# Side-chain chemistry of a minibinder against a DUF6378 domain-containing protein

The site on this DUF6378 domain-containing protein is a largely helical surface where leucine and phenylalanine side chains lie among small alanines, threonines and charged arginines. A binder must fit this uneven surface and exclude water from its nonpolar parts without leaving polar groups buried and unpaired.

Target sequence: MKAQDILRQSAQHIEDRAKSRDQQGGERSMARTVTAFNALTGHTISERDGWLFLVVLKAARACSTSTGLPDDYEDAAAYVALAGESVA

Starting sequence of the 70-residue minibinder: SLEKLIKIFAIFAKMFELIGSLMDAKENGDEEAVKELKKKIRKDPDYKAFLKELKKAFGKKAVKKVKKIV

Predicted starting complex, target first:
Amino acid sequence: MKAQDILRQSAQHIEDRAKSRDQQGGERSMARTVTAFNALTGHTISERDGWLFLVVLKAARACSTSTGLPDDYEDAAAYVALAGESVA
Amino acid sequence: SLEKLIKIFAIFAKMFELIGSLMDAKENGDEEAVKELKKKIRKDPDYKAFLKELKKAFGKKAVKKVKKIV
Repeated sequence: MKAQDILRQSAQHIEDRAKSRDQQGGERSMARTVTAFNALTGHTISERDGWLFLVVLKAARACSTSTGLPDDYEDAAAYVALAGESVA
Repeated sequence: SLEKLIKIFAIFAKMFELIGSLMDAKENGDEEAVKELKKKIRKDPDYKAFLKELKKAFGKKAVKKVKKIV
């Protein structure tokens, strides 16, 4: 699988999540996640920090086996993009 | 181990999102959503592990705050 195919699939994942949220009328779950984290721990992380935390999680999952799974890389790329979007 | 750390991080991501949804429902006055989310969190098989790992990482104060909300 070429890098271009991974990026194409990452974009599809982002689009699918957006459609699901529109049907449910909800906001992005990362806003809710970081709000709870900050309220409960006294920290002040951003949505960007939350997305980048998930990138680290997916990278760690990929490294837990010899090759990782395609989903690990696709999700990590999507989360990096969402992190960038959150500060755009 | 790496596998244990991955599991802990996944539990945190899930539980903080659910608690964030609960806090949002409380702010909006959606009492039905509050009841359903409390039940969902309490019944989640990872809830006890979440509290245990939350205490290790962020102390007793964070756990007390979660228990007041949930």

Every structure and effect on binding described here comes from computation, and none has been measured.

In the starting model, the binder's first helix lays Ile6, Phe9, Phe16, Glu17, Ile19 and Met23 against the target, while its Asp24 forms a salt bridge with target Arg32. Binder Phe58, in the third helix, and Lys65 and Val66, in the fourth, also make contact. Each round alters the incumbent, the best design so far, and is judged against it.

## 1. Lysine in place of Ile19

Lysine in place of binder Ile19 is predicted to be severely damaging. The isoleucine rests against target Ala36 and Leu40, whereas the variant cannot be placed on the target with confidence. A likely cause is the cost of stripping water from a charged amine beside nonpolar residues. The starting design remains the incumbent.

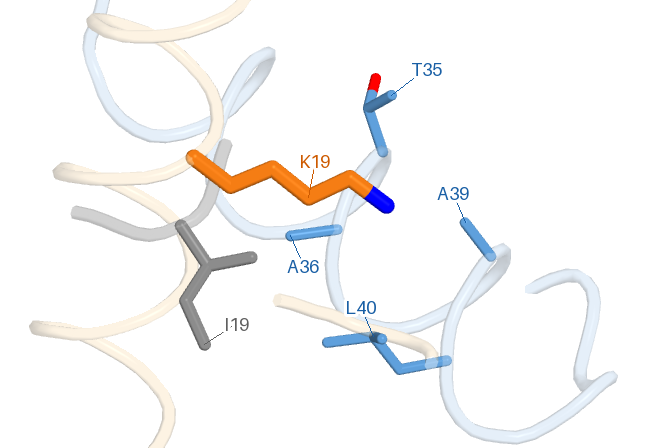
Lysine (orange, new) in place of binder Ile19 (gray, old), overlaid on the earlier pose, with target Thr35, Ala36, Ala39 and Leu40 in blue. Dashes in these pictures mark polar contacts in a single prediction; some don't hold up in repeat predictions, and the text doesn't count them.

## 2. Proline in place of Asp24

With proline in place of binder Asp24, predicted binding is essentially unchanged. The aspartate pairs with target Arg32 but also lies near the like charge of target Glu27. Proline simply rests against Arg32, and binder Ile6 and Phe16 lose some packing. Relief of repulsion may offset these losses. The change is not kept.

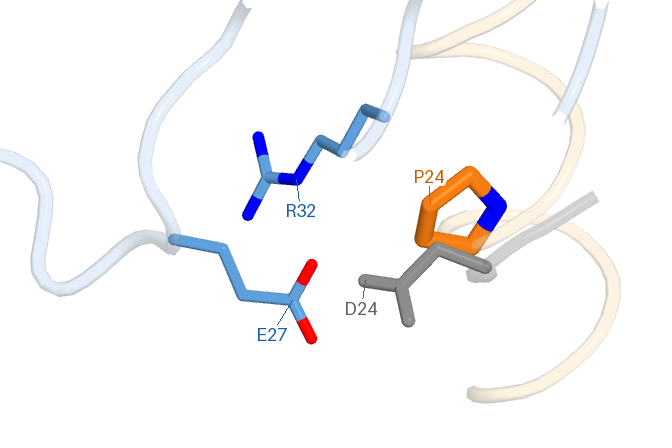
Proline in place of binder Asp24, with target Glu27 and Arg32.

## 3. Leucine in place of Ile19

Leucine in place of binder Ile19 is expected to enhance affinity. It keeps the contact with target Leu40 and gives up that with Ala36. Elsewhere, binder Phe16, Asp24 and Ile69 gain packing against target Thr41, Arg32 and Leu40, respectively, while binder Ile6 loses target Leu57 and binder Phe16 loses target Ala36.

Leucine branches farther from the backbone than isoleucine and is more at home in a helix, which may let its neighbors settle into a better fit. This variant becomes the incumbent.

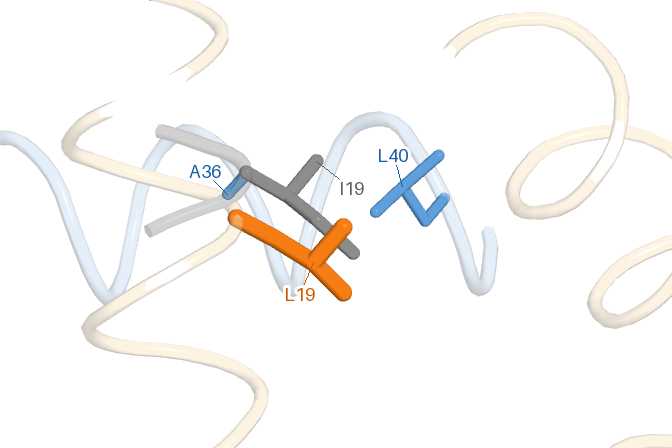
Leucine in place of binder Ile19, with target Ala36 and Leu40.

## 4. Glutamate in place of Asp24

Glutamate in place of binder Asp24 is predicted to be tolerated, without clear gain. In the incumbent, the aspartate only leans on target Arg32. The longer glutamate adds a salt bridge to that arginine but also approaches target Glu27, so attraction and repulsion may roughly cancel. Aspartate stays.

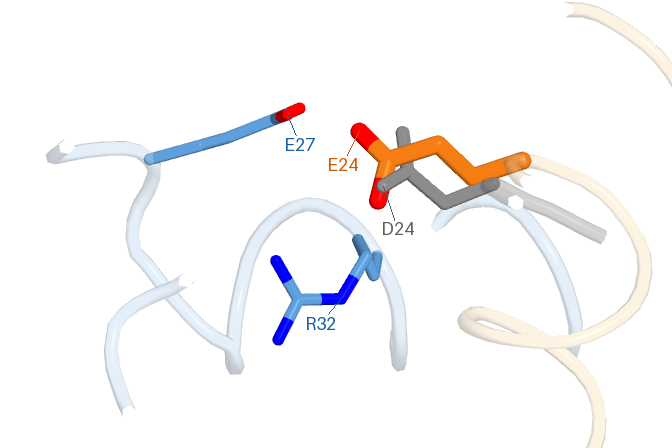
Glutamate in place of binder Asp24, with target Glu27 and Arg32.

## 5. Aspartate in place of Ile6 and tryptophan in place of Met23

Together, aspartate in place of binder Ile6 and tryptophan in place of Met23 are predicted to weaken binding greatly. The isoleucine lies against target Ala60 and Arg61, and the methionine against target Ala36; the variant yields no reliable bound arrangement. Aspartate removes nonpolar surface and tryptophan may be too bulky, but their effects cannot be separated. Neither is kept.

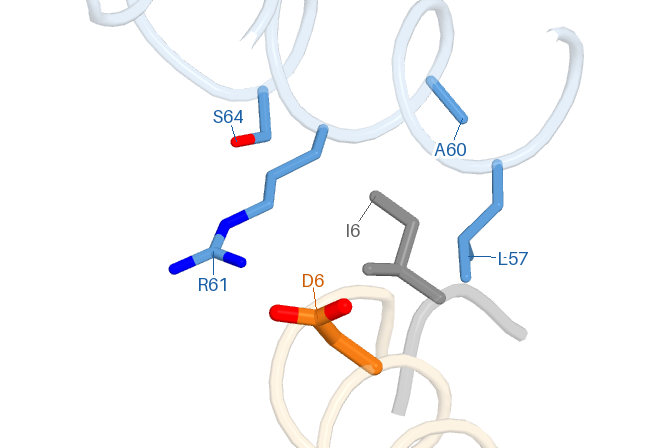
Aspartate in place of binder Ile6, with target Leu57, Ala60, Arg61 and Ser64.

## 6. Lysine in place of Glu17 and aspartate in place of Ser21

With lysine in place of binder Glu17 and aspartate in place of Ser21, predicted binding is improved. Position 17 stays marginal: glutamate grazes target Thr33, and lysine grazes target Ser29 and Thr33. One helical turn along, the serine scarcely reaches target Arg32, whereas aspartate forms a salt bridge with it. That charge pair is a plausible source of the gain, although neither change is tested alone. Both are carried forward.

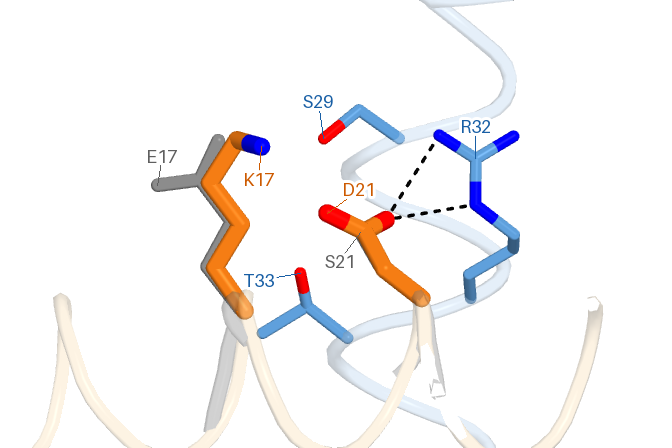
Lysine in place of binder Glu17 and aspartate in place of Ser21, with target Ser29, Arg32 and Thr33.

## 7. Alanine in place of Phe16

Alanine in place of binder Phe16 is expected to reduce affinity sharply. The phenyl ring projects from the first helix onto target Phe37, Leu40 and Thr41, and without it no convincing complex emerges. A methyl group cannot span that patch, suggesting that the ring serves as a hydrophobic anchor. The incumbent stands.

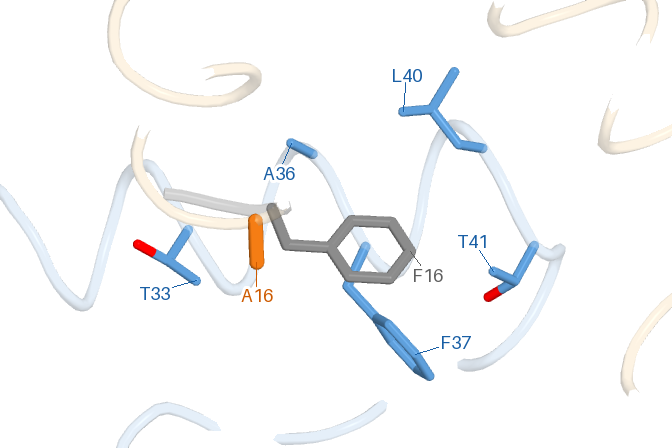
Alanine in place of binder Phe16, overlaid on the earlier pose, with target Thr33, Ala36, Phe37, Leu40 and Thr41.

## 8. Tyrosine in place of Phe16 and of Asp24

Tyrosine in place of both binder Phe16 and Asp24 is predicted to be highly damaging. The original residues meet the target's Phe37 patch and Arg32, respectively, but the variant's placement is uncertain. Since position 24 accepts other side chains, a poorly accommodated hydroxyl at position 16 is the likelier cause, though this round does not isolate it. Both changes are discarded.

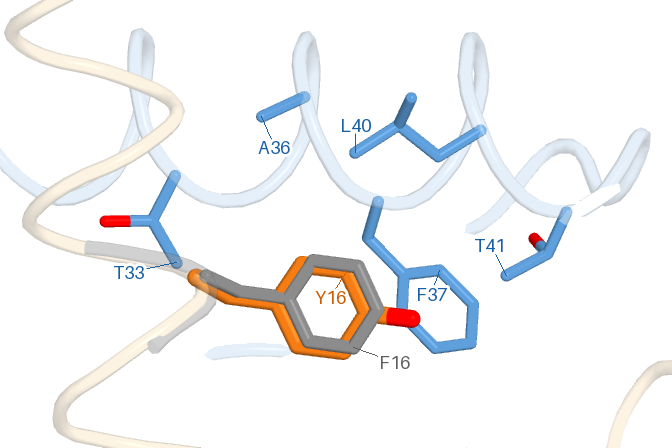
Tyrosine in place of binder Phe16, with target Thr33, Ala36, Phe37, Leu40 and Thr41.

## 9. Tyrosine in place of Phe58

With tyrosine in place of binder Phe58, predicted binding is greatly reduced. Either ring reaches from the third helix to target Phe37, Thr41 and His43, so the contacts do not explain the loss. The added hydroxyl may lose water without finding a hydrogen-bond partner. Phenylalanine is retained.

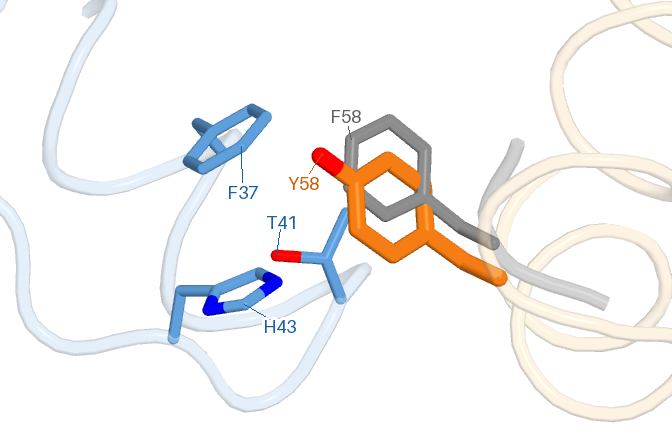
Tyrosine in place of binder Phe58, with target Phe37, Thr41 and His43.

## 10. Alanine in place of Val34

Alanine in place of binder Val34 is expected to leave affinity about the same. This position lies in the second helix, where neither residue makes lasting contact with the target, so trimming it presumably costs the interface little. The incumbent keeps valine.

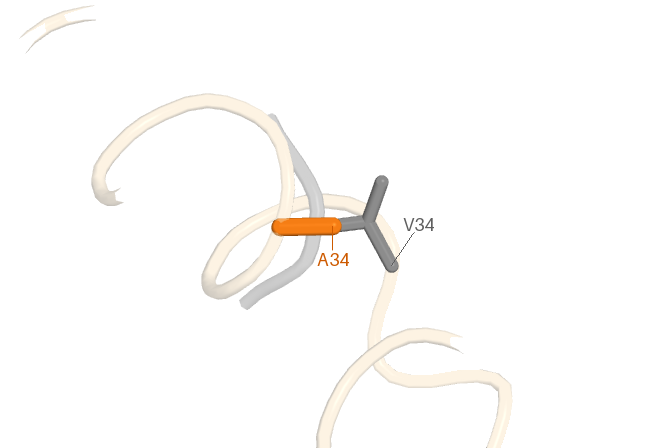
Alanine in place of binder Val34, with no target residue near enough to be drawn.

## 11. Glutamate in place of Ile6 and valine in place of Phe16

Glutamate in place of binder Ile6, combined with valine in place of Phe16, is predicted to weaken binding severely. In the incumbent, the isoleucine covers target Ala60 and the ring covers target Phe37, Leu40 and Thr41. The variant has no dependable binding geometry. Valine, like alanine, is probably too short at position 16, and a charge at position 6 may add to the cost. Neither change is adopted.

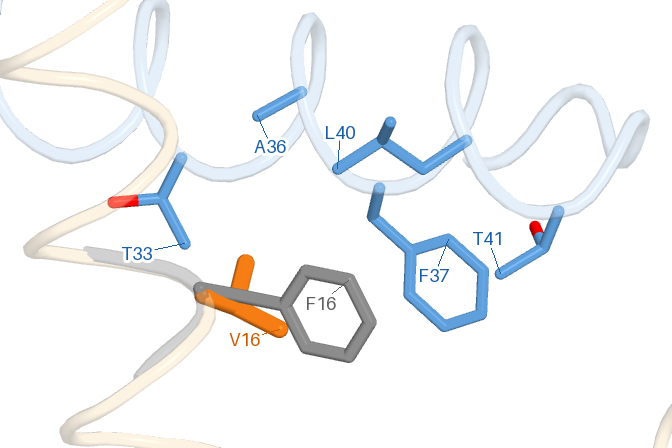
Valine in place of binder Phe16, overlaid on the earlier pose, with target Thr33, Ala36, Phe37, Leu40 and Thr41.

## 12. Alanine in place of Leu54 and glutamine in place of Phe58

Alanine in place of binder Leu54 and glutamine in place of Phe58 are jointly expected to reduce affinity. The binder sits differently, and position 54 loses its glancing contact with target Thr41. Glutamine lies against target Leu40 and hydrogen-bonds to its backbone, replacing the ring's contacts with target Phe37, Thr41 and His43. The new bond apparently does not repay the nonpolar surface removed from the third helix. The pair is set aside.

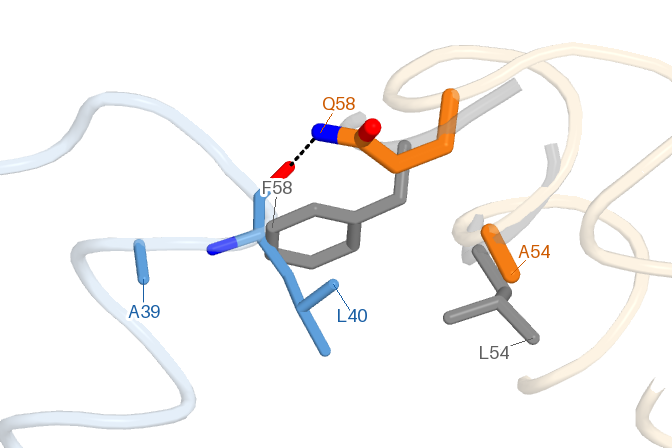
Glutamine in place of binder Phe58 and alanine in place of Leu54, with the old binder overlaid on the new pose beside target Ala39 and Leu40.

## 13. Methionine in place of Phe9

Methionine in place of binder Phe9 is predicted to be advantageous. Phenylalanine engages only target Phe53, while methionine also reaches target Val56 and Leu57. Its flexible, unbranched chain probably follows this nonpolar surface more closely than a rigid ring can. The variant takes over as incumbent.

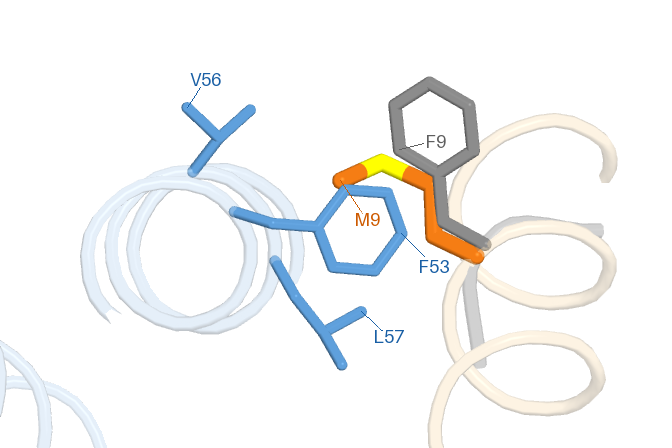
Methionine in place of binder Phe9, with target Phe53, Val56 and Leu57.

## 14. Glutamate in place of Asp24

When glutamate in place of binder Asp24 is tried on the new incumbent, predicted binding is again about unchanged. Glutamate preserves the packing against target Arg32 and adds a salt bridge, this time without a close approach to target Glu27. Repulsion therefore cannot be the whole explanation for round 4; a salt bridge from this position may simply be worth little. Aspartate remains.

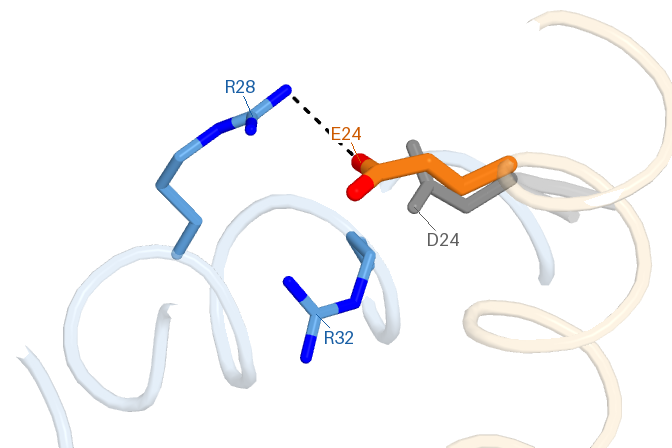
Glutamate in place of binder Asp24, with target Arg28 and Arg32.

## 15. Arginine in place of Lys40

Arginine in place of binder Lys40 is predicted to be neutral. The exchange preserves positive charge on the second helix, and neither side chain engages the target steadily, which is consistent with the lack of effect. It is not carried forward.

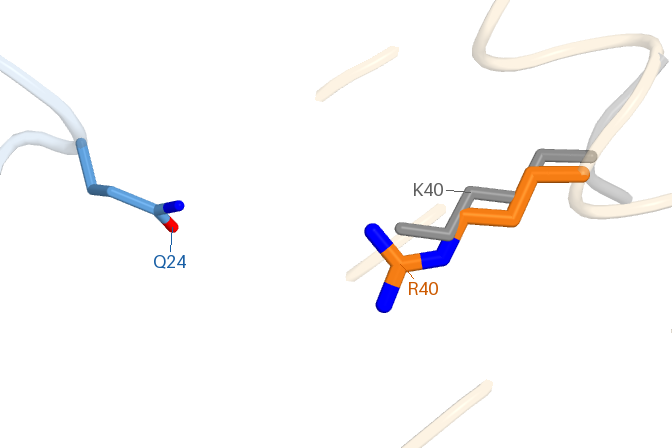
Arginine in place of binder Lys40, with target Gln24.

## 16. Glutamine in place of Asp24

With glutamine in place of binder Asp24, expected affinity hardly moves. The neutral amide rests against target Arg32 as the aspartate does, reinforcing the inference that this position needs no negative charge. The incumbent is retained.

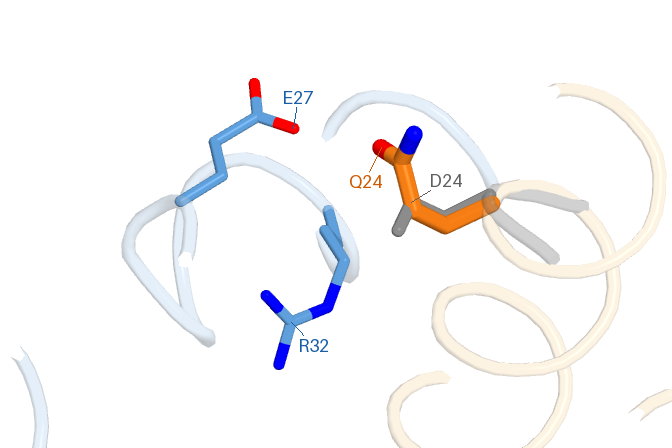
Glutamine in place of binder Asp24, with target Glu27 and Arg32.

## 17. Histidine in place of Lys40

Histidine in place of binder Lys40 is predicted to be tolerated but offers no advantage. Like lysine, the shorter and mostly uncharged histidine has no persistent partner on the target, so charge here seems to matter little. Lysine stays.

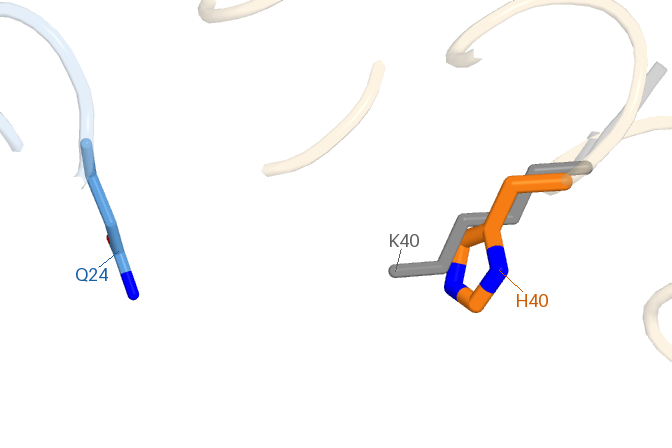
Histidine in place of binder Lys40, with target Gln24.

## The final design and what the target favors

The best design overall is the incumbent from round 13, which is predicted to bind far better than the start, with a confidently modelled interface. It carries methionine in place of Phe9, lysine in place of Glu17, leucine in place of Ile19 and aspartate in place of Ser21.

Final sequence: SLEKLIKIMAIFAKMFKLLGDLMDAKENGDEEAVKELKKKIRKDPDYKAFLKELKKAFGKKAVKKVKKIV

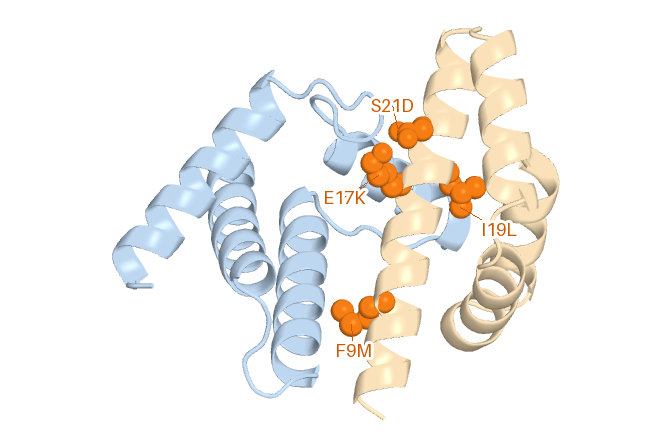
The final complex, with the target in pale blue, the binder in pale orange and the side chains that differ from the start as orange spheres.

The predictions favor a nonpolar center built on binder Phe16 and Phe58, which together cover target Phe37, Leu40, Thr41 and His43. Around it, shape appears to matter more than bulk. Leucine outperforms isoleucine at binder position 19, against target Leu40, and methionine outperforms phenylalanine at position 9, against target Phe53, Val56 and Leu57.

Other modelled contacts, not tested individually, extend this surface. Binder Leu2 and Ile6 cover target Ala60, binder Ala10 meets target Leu57, and binder Met23 meets target Ala36. Binder Lys65 and Val66 lie against target Leu40, with the lysine also hydrogen-bonding to the backbone of target Ala39.

At the polar edge, the predictions favor binder Asp21 facing target Arg32, introduced together with binder Lys17, while the single changes at binder positions 24, 34 and 40 make little difference. They argue against lysine at position 19, a small residue at position 16 and a ring hydroxyl at position 58. Acids at position 6, tyrosine at 16, tryptophan at 23 and glutamine at 58 are suspect, though only from paired changes. The favored binder keeps closely fitting hydrophobic side chains over the target's nonpolar surface and places complementary charge at the rim.